User: What surface does this minibinder cover on its target, a DUF1488 domain-containing protein from Gammaproteobacteria?

Target: MFREFAQACAWTDAMFENGRYSGLIEYQVIREGAAVEVLWVYAPGSRNTSEAEAAARRMLARVRDIDGEGRVHFDDGVPLQEDCPWPV

Starting binder: GRRVPPEINVNGEILDARVEDGRLVLDLRFAAPDEPIVLRLRAPGYRFAQTAEPLDPDDPNTLRVTARPEPLPQ

Structure prediction before any mutation:
């Protein structure tokens, strides 16, 4: 699945690592030198890459916008919440 | 601190967050049985190699995510 926003592109993927299946939304702000960033998508009971990517597709379909700062906004108006600093 | 902490955005509940042996460990609970958790780990110059496993074998709505930071090539 691929989506194009005004300031970013995003696509879905899935991976298998250490016996686990995970969904991915990878995205990149349309800016020279911008890194590809990742939203990890976990669903209960994902048993293969197909189920993991399907969960990622469901969540990418709910993204309203990705802005030039890389902030992701979902359709319900609630952004991804920033709520846990890295403990040092 | 000198380091910008990773941004942790969870469409669910964070039960615990800690660093063990240079790895971020997050204990998470799903908000609903059919709602995926969406997690962004973001730090300038790094990406994260993530794995997930059951947190509590008696509670299928919990998850432990372990993330190892890896330097980006730049």
């Amino acid at each position: 699945m691929f989506r194009e926003f005004a300031q970013a592109c995003a696509w879905t993927d899935a991976m298998f690592e250490n016996g686990r299946y995970s969904g991915l939304i990878e995205y990149q702000v349309i800016r020279e030198g911008a890194a590809v960033e990742v939203l990890w998508v976990y669903a209960p009971g994902s048993r293969n890459t197909s189920e993991a990517e399907a969960a990622a597709r469901r969540m990418l379909a709910r993204v309203r916008d990705i802005d030039g700062e890389g902030r992701v906004h979902f359709d319900d108006g609630v952004p991804l919440q920033e709520d846990c600093p890295w403990p040092v | 601190g000198r380091r910008v902490p990773p941004e942790i955005n969870v469409n669910g509940e964070i039960l615990d967050a800690r660093v063990e042996d240079g790895r971020l460990v997050l204990d998470l609970r799903f908000a609903a049985p059919d709602e995926p958790i969406v997690l962004r780990l973001r730090a300038p110059g790094y990406r994260f190699a993530q794995t997930a496993e059951p947190l509590d074998p008696d509670d299928p709505n919990t998850l432990r995510v372990t993330a190892r930071p890896e330097p980006l090539p730049q």

Expert: It pairs with the target strand around Trp40, covering the target's Tyr42, a hydrophobic patch of Leu39, Met59 and Phe74, and a tail bearing Trp86. All structures and binding changes here are computed predictions, not measurements. Each design modifies the reference, the best binder so far.

User: What does binder Glu35 to Val do?

Expert: It is predicted to stabilize the complex and becomes the reference. This loop position gives up a salt bridge to target Arg62 without gaining a lasting contact, so the contacts don't explain the improvement.

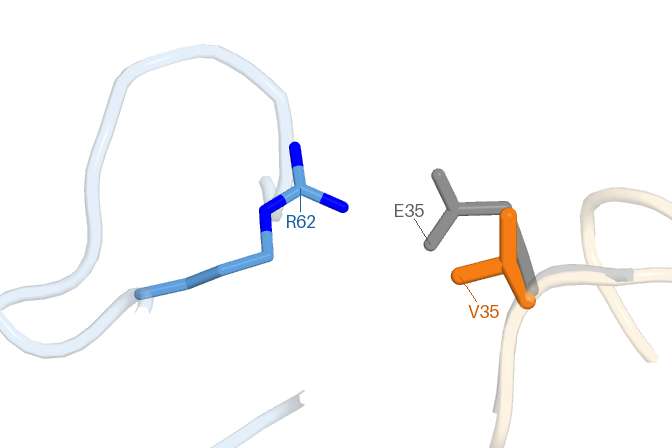
Binder Glu35 (gray) to Val (orange), with target Arg62 (blue). Each close-up shows one of several predicted models, with close polar atoms joined by dashes; only those that persist from model to model count as bonds in the text.

User: And Arg40 to Met, Ala52 to Ile and Val65 to Leu?

Expert: The calculation disfavors them. Met40 cannot keep arginine's hydrogen bond to the backbone of target Gly70, and Leu65 leaves target Tyr42, though Ile52 stays against it. Either loss could matter.

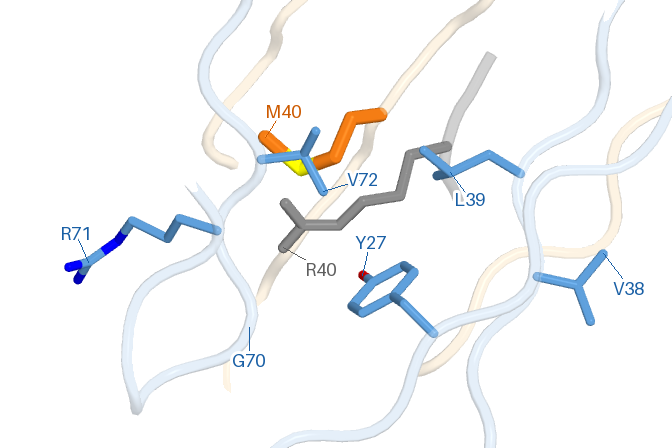
Binder Arg40 to Met, with target Tyr27, Leu39 and Gly70.

User: How about Glu7 to Arg, Ile8 to Phe and Gly12 to His?

Expert: They are predicted to be strongly deleterious. In the binder's first strand, Phe8 loses isoleucine's contacts with target Cys84 and Trp86, while Arg7 only grazes target Asp83. His12 loses a backbone hydrogen bond to target Gln81. Perhaps the bulkier residues fit poorly along the tail.

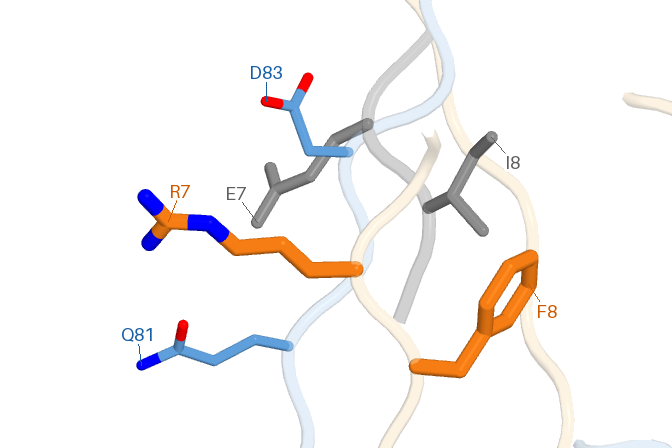
Binder Ile8 to Phe and Glu7 to Arg, the old binder overlaid on the new pose, with target Gln81 and Asp83.

User: What about Ile37 to Arg?

Expert: This design is far less likely to bind, by the model. Ile37 rests against target Tyr42 and pairs with its backbone. The variant cannot be placed reliably, leaving the cause unclear.

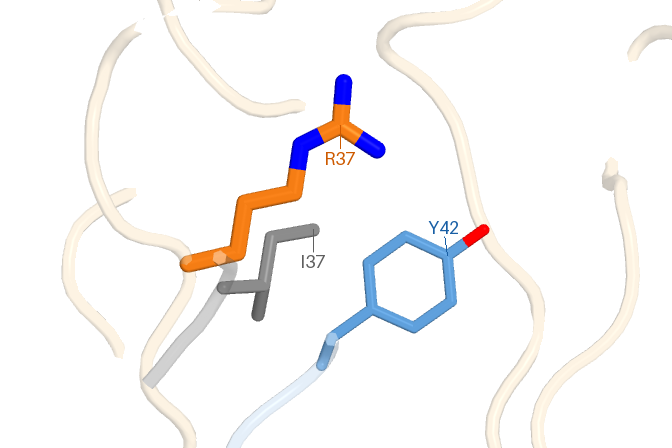
Binder Ile37 to Arg, with target Tyr42.

User: Val10 to Asp, Leu39 to Phe, Gln50 to Leu and Pro73 to Leu?

Expert: Together they are predicted to destabilize the complex. Asp10 loses backbone pairing with target Gln81 and approaches target Asp76, which may repel it. Leu50 still touches target Trp40 but lacks glutamine's hydrogen bonds to target Trp40 and Tyr42. Phe39 adds packing against that tryptophan, and position 73 stays off the interface.

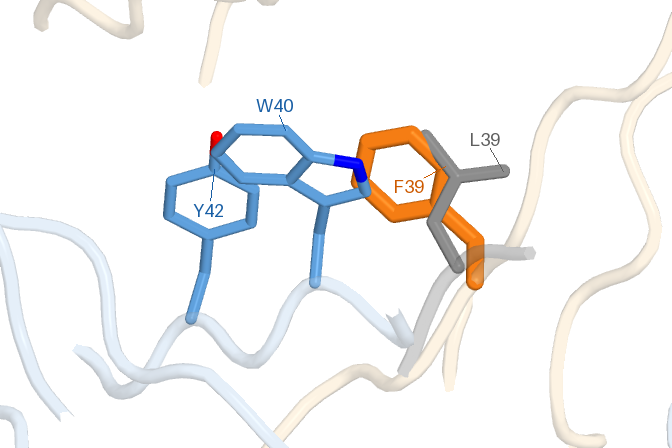
Binder Leu39 to Phe, with target Trp40 and Tyr42.

User: What happens with Glu13 to Arg?

Expert: The substitution is predicted to be neutral, so the reference stands. Neither side chain on this second-strand position holds a target contact, which probably explains why reversing the charge is tolerated.

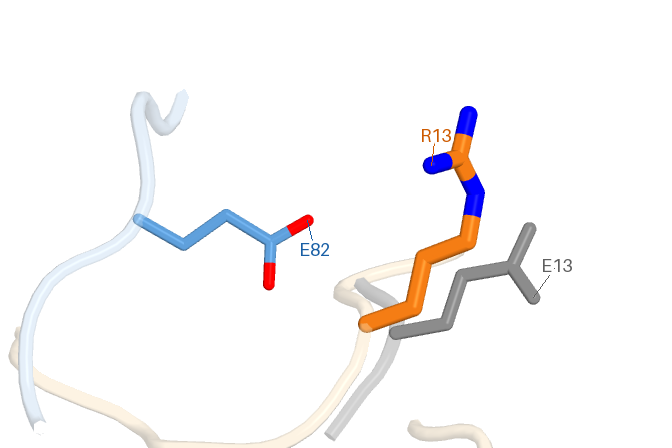
Binder Glu13 to Arg, with target Glu82.

User: And Ile8 to Trp, Arg18 to Met, Val38 to Ile and Leu63 to Tyr?

Expert: The calculation strongly disfavors this design and gives no dependable arrangement. In the reference, Ile8 meets the target's tail, Val38 its hydrophobic patch and Leu63 its Tyr42, while Arg18 is peripheral. Enlarging three packed residues may crowd the interface.

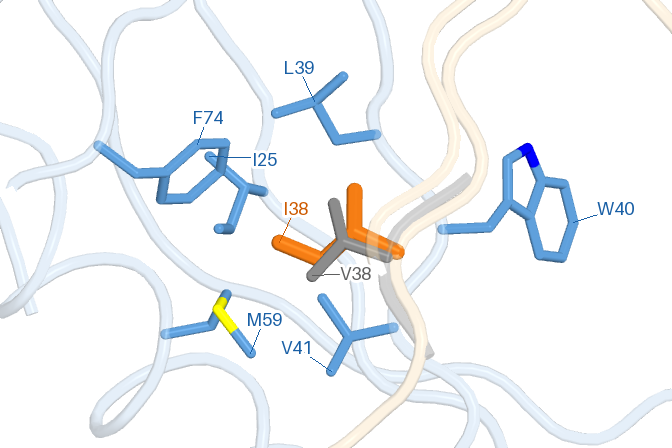
Binder Val38 to Ile, with target Leu39, Met59 and Phe74.

User: Val10 to Ser, Val19 to Glu, Phe30 to Met and Arg40 to Thr?

Expert: These are predicted to be deleterious. The first three keep their contacts, although Glu19 puts a charge against target Trp86. The shorter Thr40 hardly reaches target Leu39 and loses the hydrogen bond to target Gly70. A new salt bridge from binder Glu7 to target Arg71 apparently does not compensate.

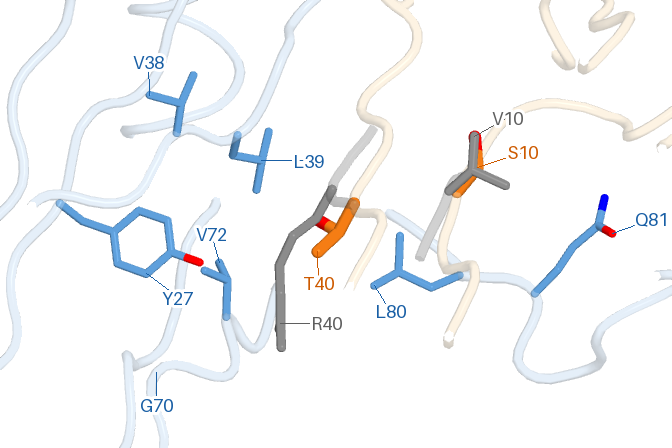
Binder Arg40 to Thr and Val10 to Ser, with target Leu39, Gly70 and Gln81.

User: What of Ile14 to Trp, Val38 to Leu, Ala52 to Tyr and Leu63 to Trp?

Expert: By the model, binding is much less likely, and the binder's placement is uncertain. In the reference, Ala52 and Leu63 meet target Tyr42, Ile14 meets target Cys84, and Val38 occupies the hydrophobic patch. The large aromatic replacements may lack room.

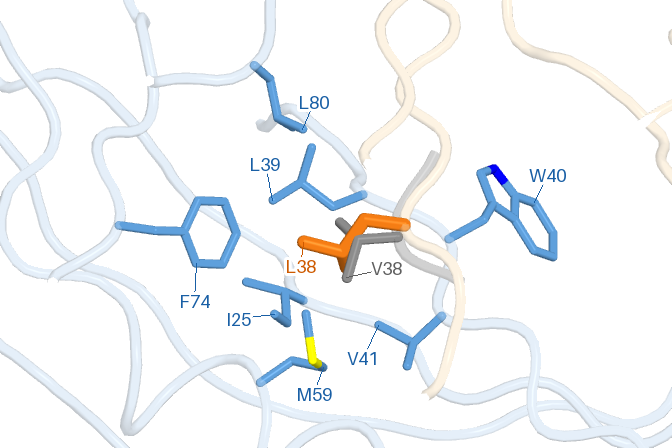
Binder Val38 to Leu, with target Leu39, Met59 and Phe74.

User: Pro60 to Leu, Leu63 to Met and Val65 to Arg?

Expert: They are predicted to destabilize the complex greatly. Pro60 only skims target Pro44, but Leu63 and Val65, on the binder's sixth strand, lie against target Tyr42. A charge might disturb that cluster, though no trustworthy structure shows it.

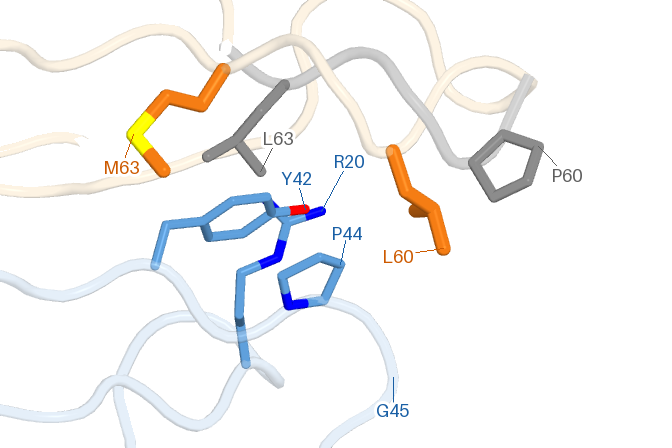
Binder Pro60 to Leu and Leu63 to Met, with target Tyr42 and Pro44.

User: And Val19 to Met, Ile37 to Leu, Arg42 to Gln and Gln50 to Met?

Expert: This combination is predicted to be beneficial and becomes the reference. Met19 stays against target Trp86, and Leu37 keeps backbone pairing with target Tyr42 but loses the packing. Gln42 gives up the salt bridge to target Glu37. Met50 sheds glutamine's hydrogen bonds yet still lies on target Trp40. Flexible, nonpolar methionines may suit these tryptophans, but this design cannot separate the four effects.

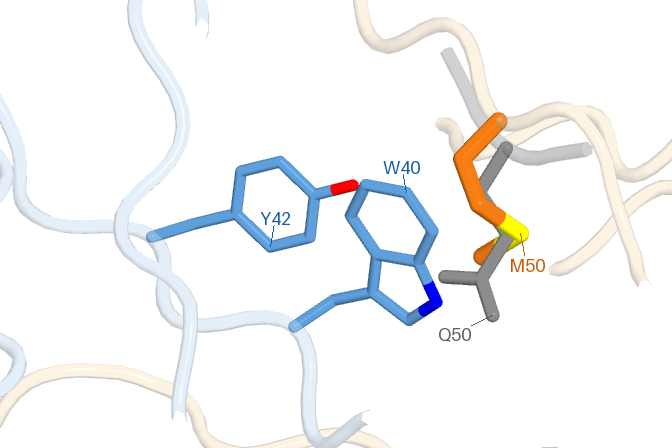
Binder Gln50 to Met, with target Trp40 and Tyr42.

User: What does Leu39 to Phe do alone?

Expert: It is disfavored by the calculation. Phe39 retains backbone pairing with target Trp40 and adds packing there, but binder Val65 loses target Tyr42. The ring may gain its contact at a neighbor's expense.

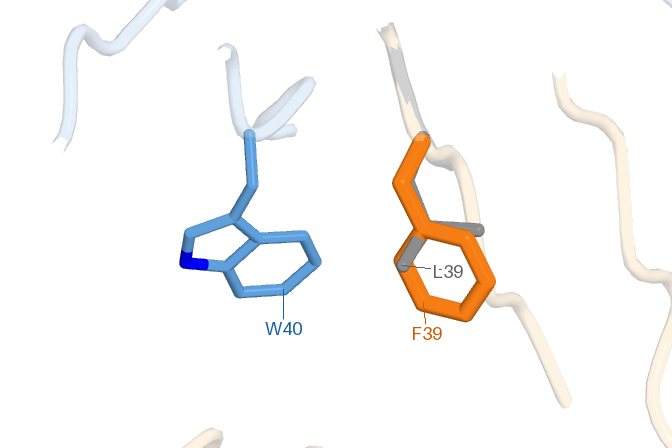
Binder Leu39 to Phe, with target Trp40.

User: Pro6 to Ile, Phe30 to Gly and Leu37 to Gln?

Expert: A strongly deleterious effect is predicted. Without a side chain, Gly30 abandons target Tyr42, Ala43 and Pro44, and may loosen its own loop. Ile6 trades packing on target Trp86 for a backbone hydrogen bond, and binder Pro5 loses that tryptophan. Gln37 preserves its backbone pairing.

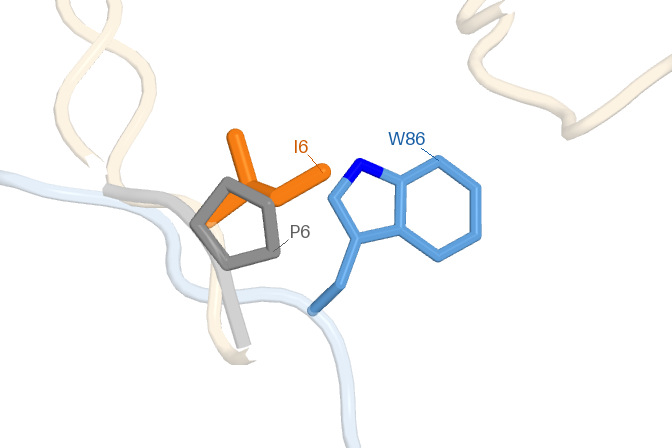
Binder Pro6 to Ile, the old binder overlaid on the new pose, with target Trp86.

User: How about Phe30 to Leu, Val35 to Ser and Val38 to Ile?

Expert: The model finds this design less likely to bind. Ile38 keeps the hydrophobic patch, but Leu30 leaves the target loop around Tyr42, and Ser35 loses target Met59, which Val35 touches in this reference. Binder Leu63 and Val65 also part from target Tyr42, suggesting that lost nonpolar packing is the cost.

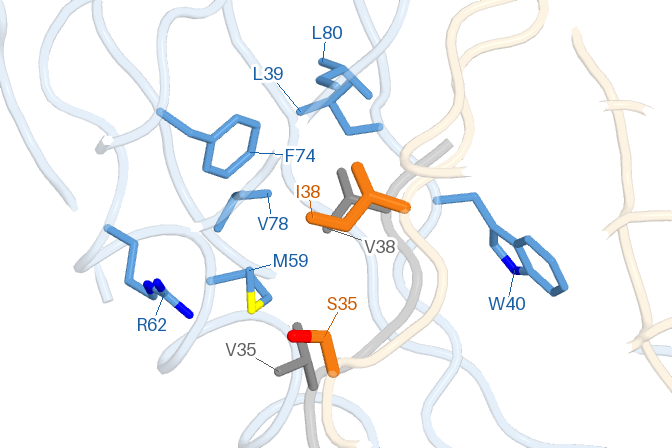
Binder Val38 to Ile and Val35 to Ser, with target Met59, Arg62 and Phe74.

User: And Leu28 to Val, Leu37 to Arg and Gln42 to Arg?

Expert: The calculation favors them, and all three enter the reference. Arg42 restores the salt bridge to target Glu37. Arg37 keeps backbone pairing with target Tyr42 and adds packing, plausible for a long cationic side chain beside an aromatic ring. Val28 has no persistent target contact. None can take sole credit, and since Arg37 was strongly disfavored earlier, its effect seems to depend on the surrounding sequence.

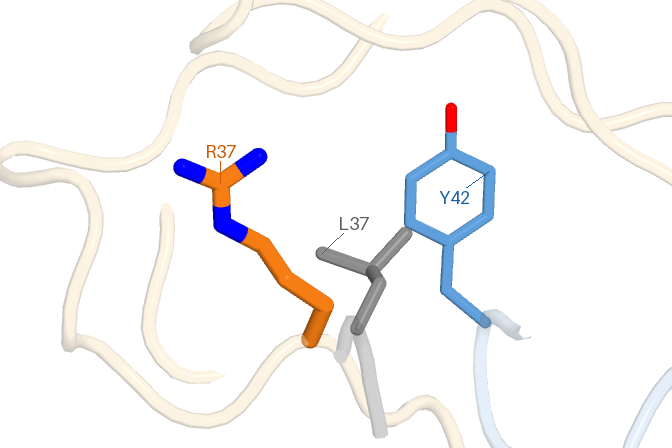
Binder Leu37 to Arg, with target Tyr42.

User: Asn9 to Leu, Met50 to Gln and Ala52 to Pro?

Expert: These are predicted to destabilize the complex severely, leaving its geometry uncertain. In the reference, Asn9 touches target Leu80 and Glu82, while Met50 and Ala52 cover target Trp40. Proline lacks a backbone NH and could distort the binder's fifth strand.

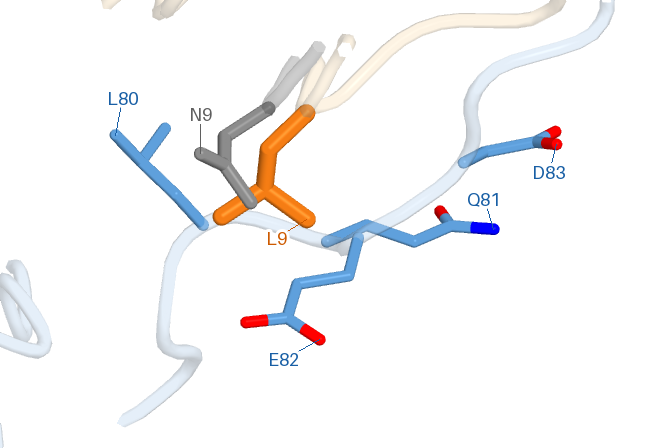
Binder Asn9 to Leu, overlaid on the reference pose, with target Leu80, Gln81 and Glu82.

User: And Met50 to Gln alone?

Expert: It is predicted to be deleterious, so methionine stays. Gln50 keeps both the packing and the backbone hydrogen bond with target Trp40, while binder Asn11 and Ile14 lose contacts with the target's tail. This isolates a preference for methionine over glutamine, possibly because it better matches the nonpolar ring.

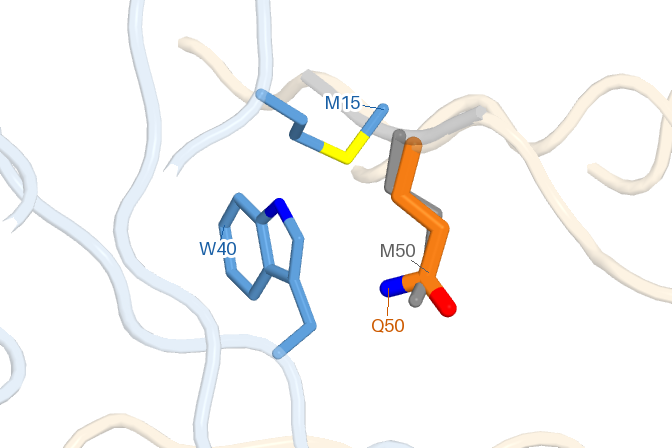
Binder Met50 to Gln, with target Met15 and Trp40.

User: Which design is best overall?

Expert: The calculation favors the current reference far above the start. It carries Val19 to Met, Leu28 to Val, Glu35 to Val, Ile37 to Arg and Gln50 to Met.

Final binder: GRRVPPEINVNGEILDARMEDGRLVLDVRFAAPDVPRVLRLRAPGYRFAMTAEPLDPDDPNTLRVTARPEPLPQ

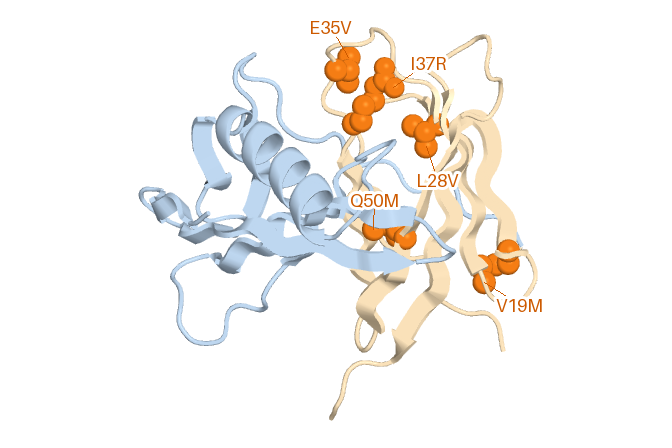
The final complex, with the target pale blue, the binder pale orange and substituted side chains as orange spheres.

User: What does this target want from a binder?

Expert: The predictions favor backbone pairing surrounded by nonpolar packing. Binder positions 37 and 39 pair with target Tyr42 and Trp40, and positions 8 and 10 with the target's tail. Binder Val38 fills the hydrophobic patch; Met50, Ala52 and Leu63 cover target Trp40 and Tyr42; and binder Pro5, Pro6, Met19 and Leu24 surround target Trp86. Binder arginines at 40 and 42 complement target Glu37, and valine is preferred to glutamate at binder position 35.

In the binder, the predictions argue against Phe39 and Gln50. Less certainly, because those substitutions come in groups, they also disfavor shrinking Phe30, replacing Arg40, adding bulk at 8, 52 or 63, and putting charge at 10, 19 or 65.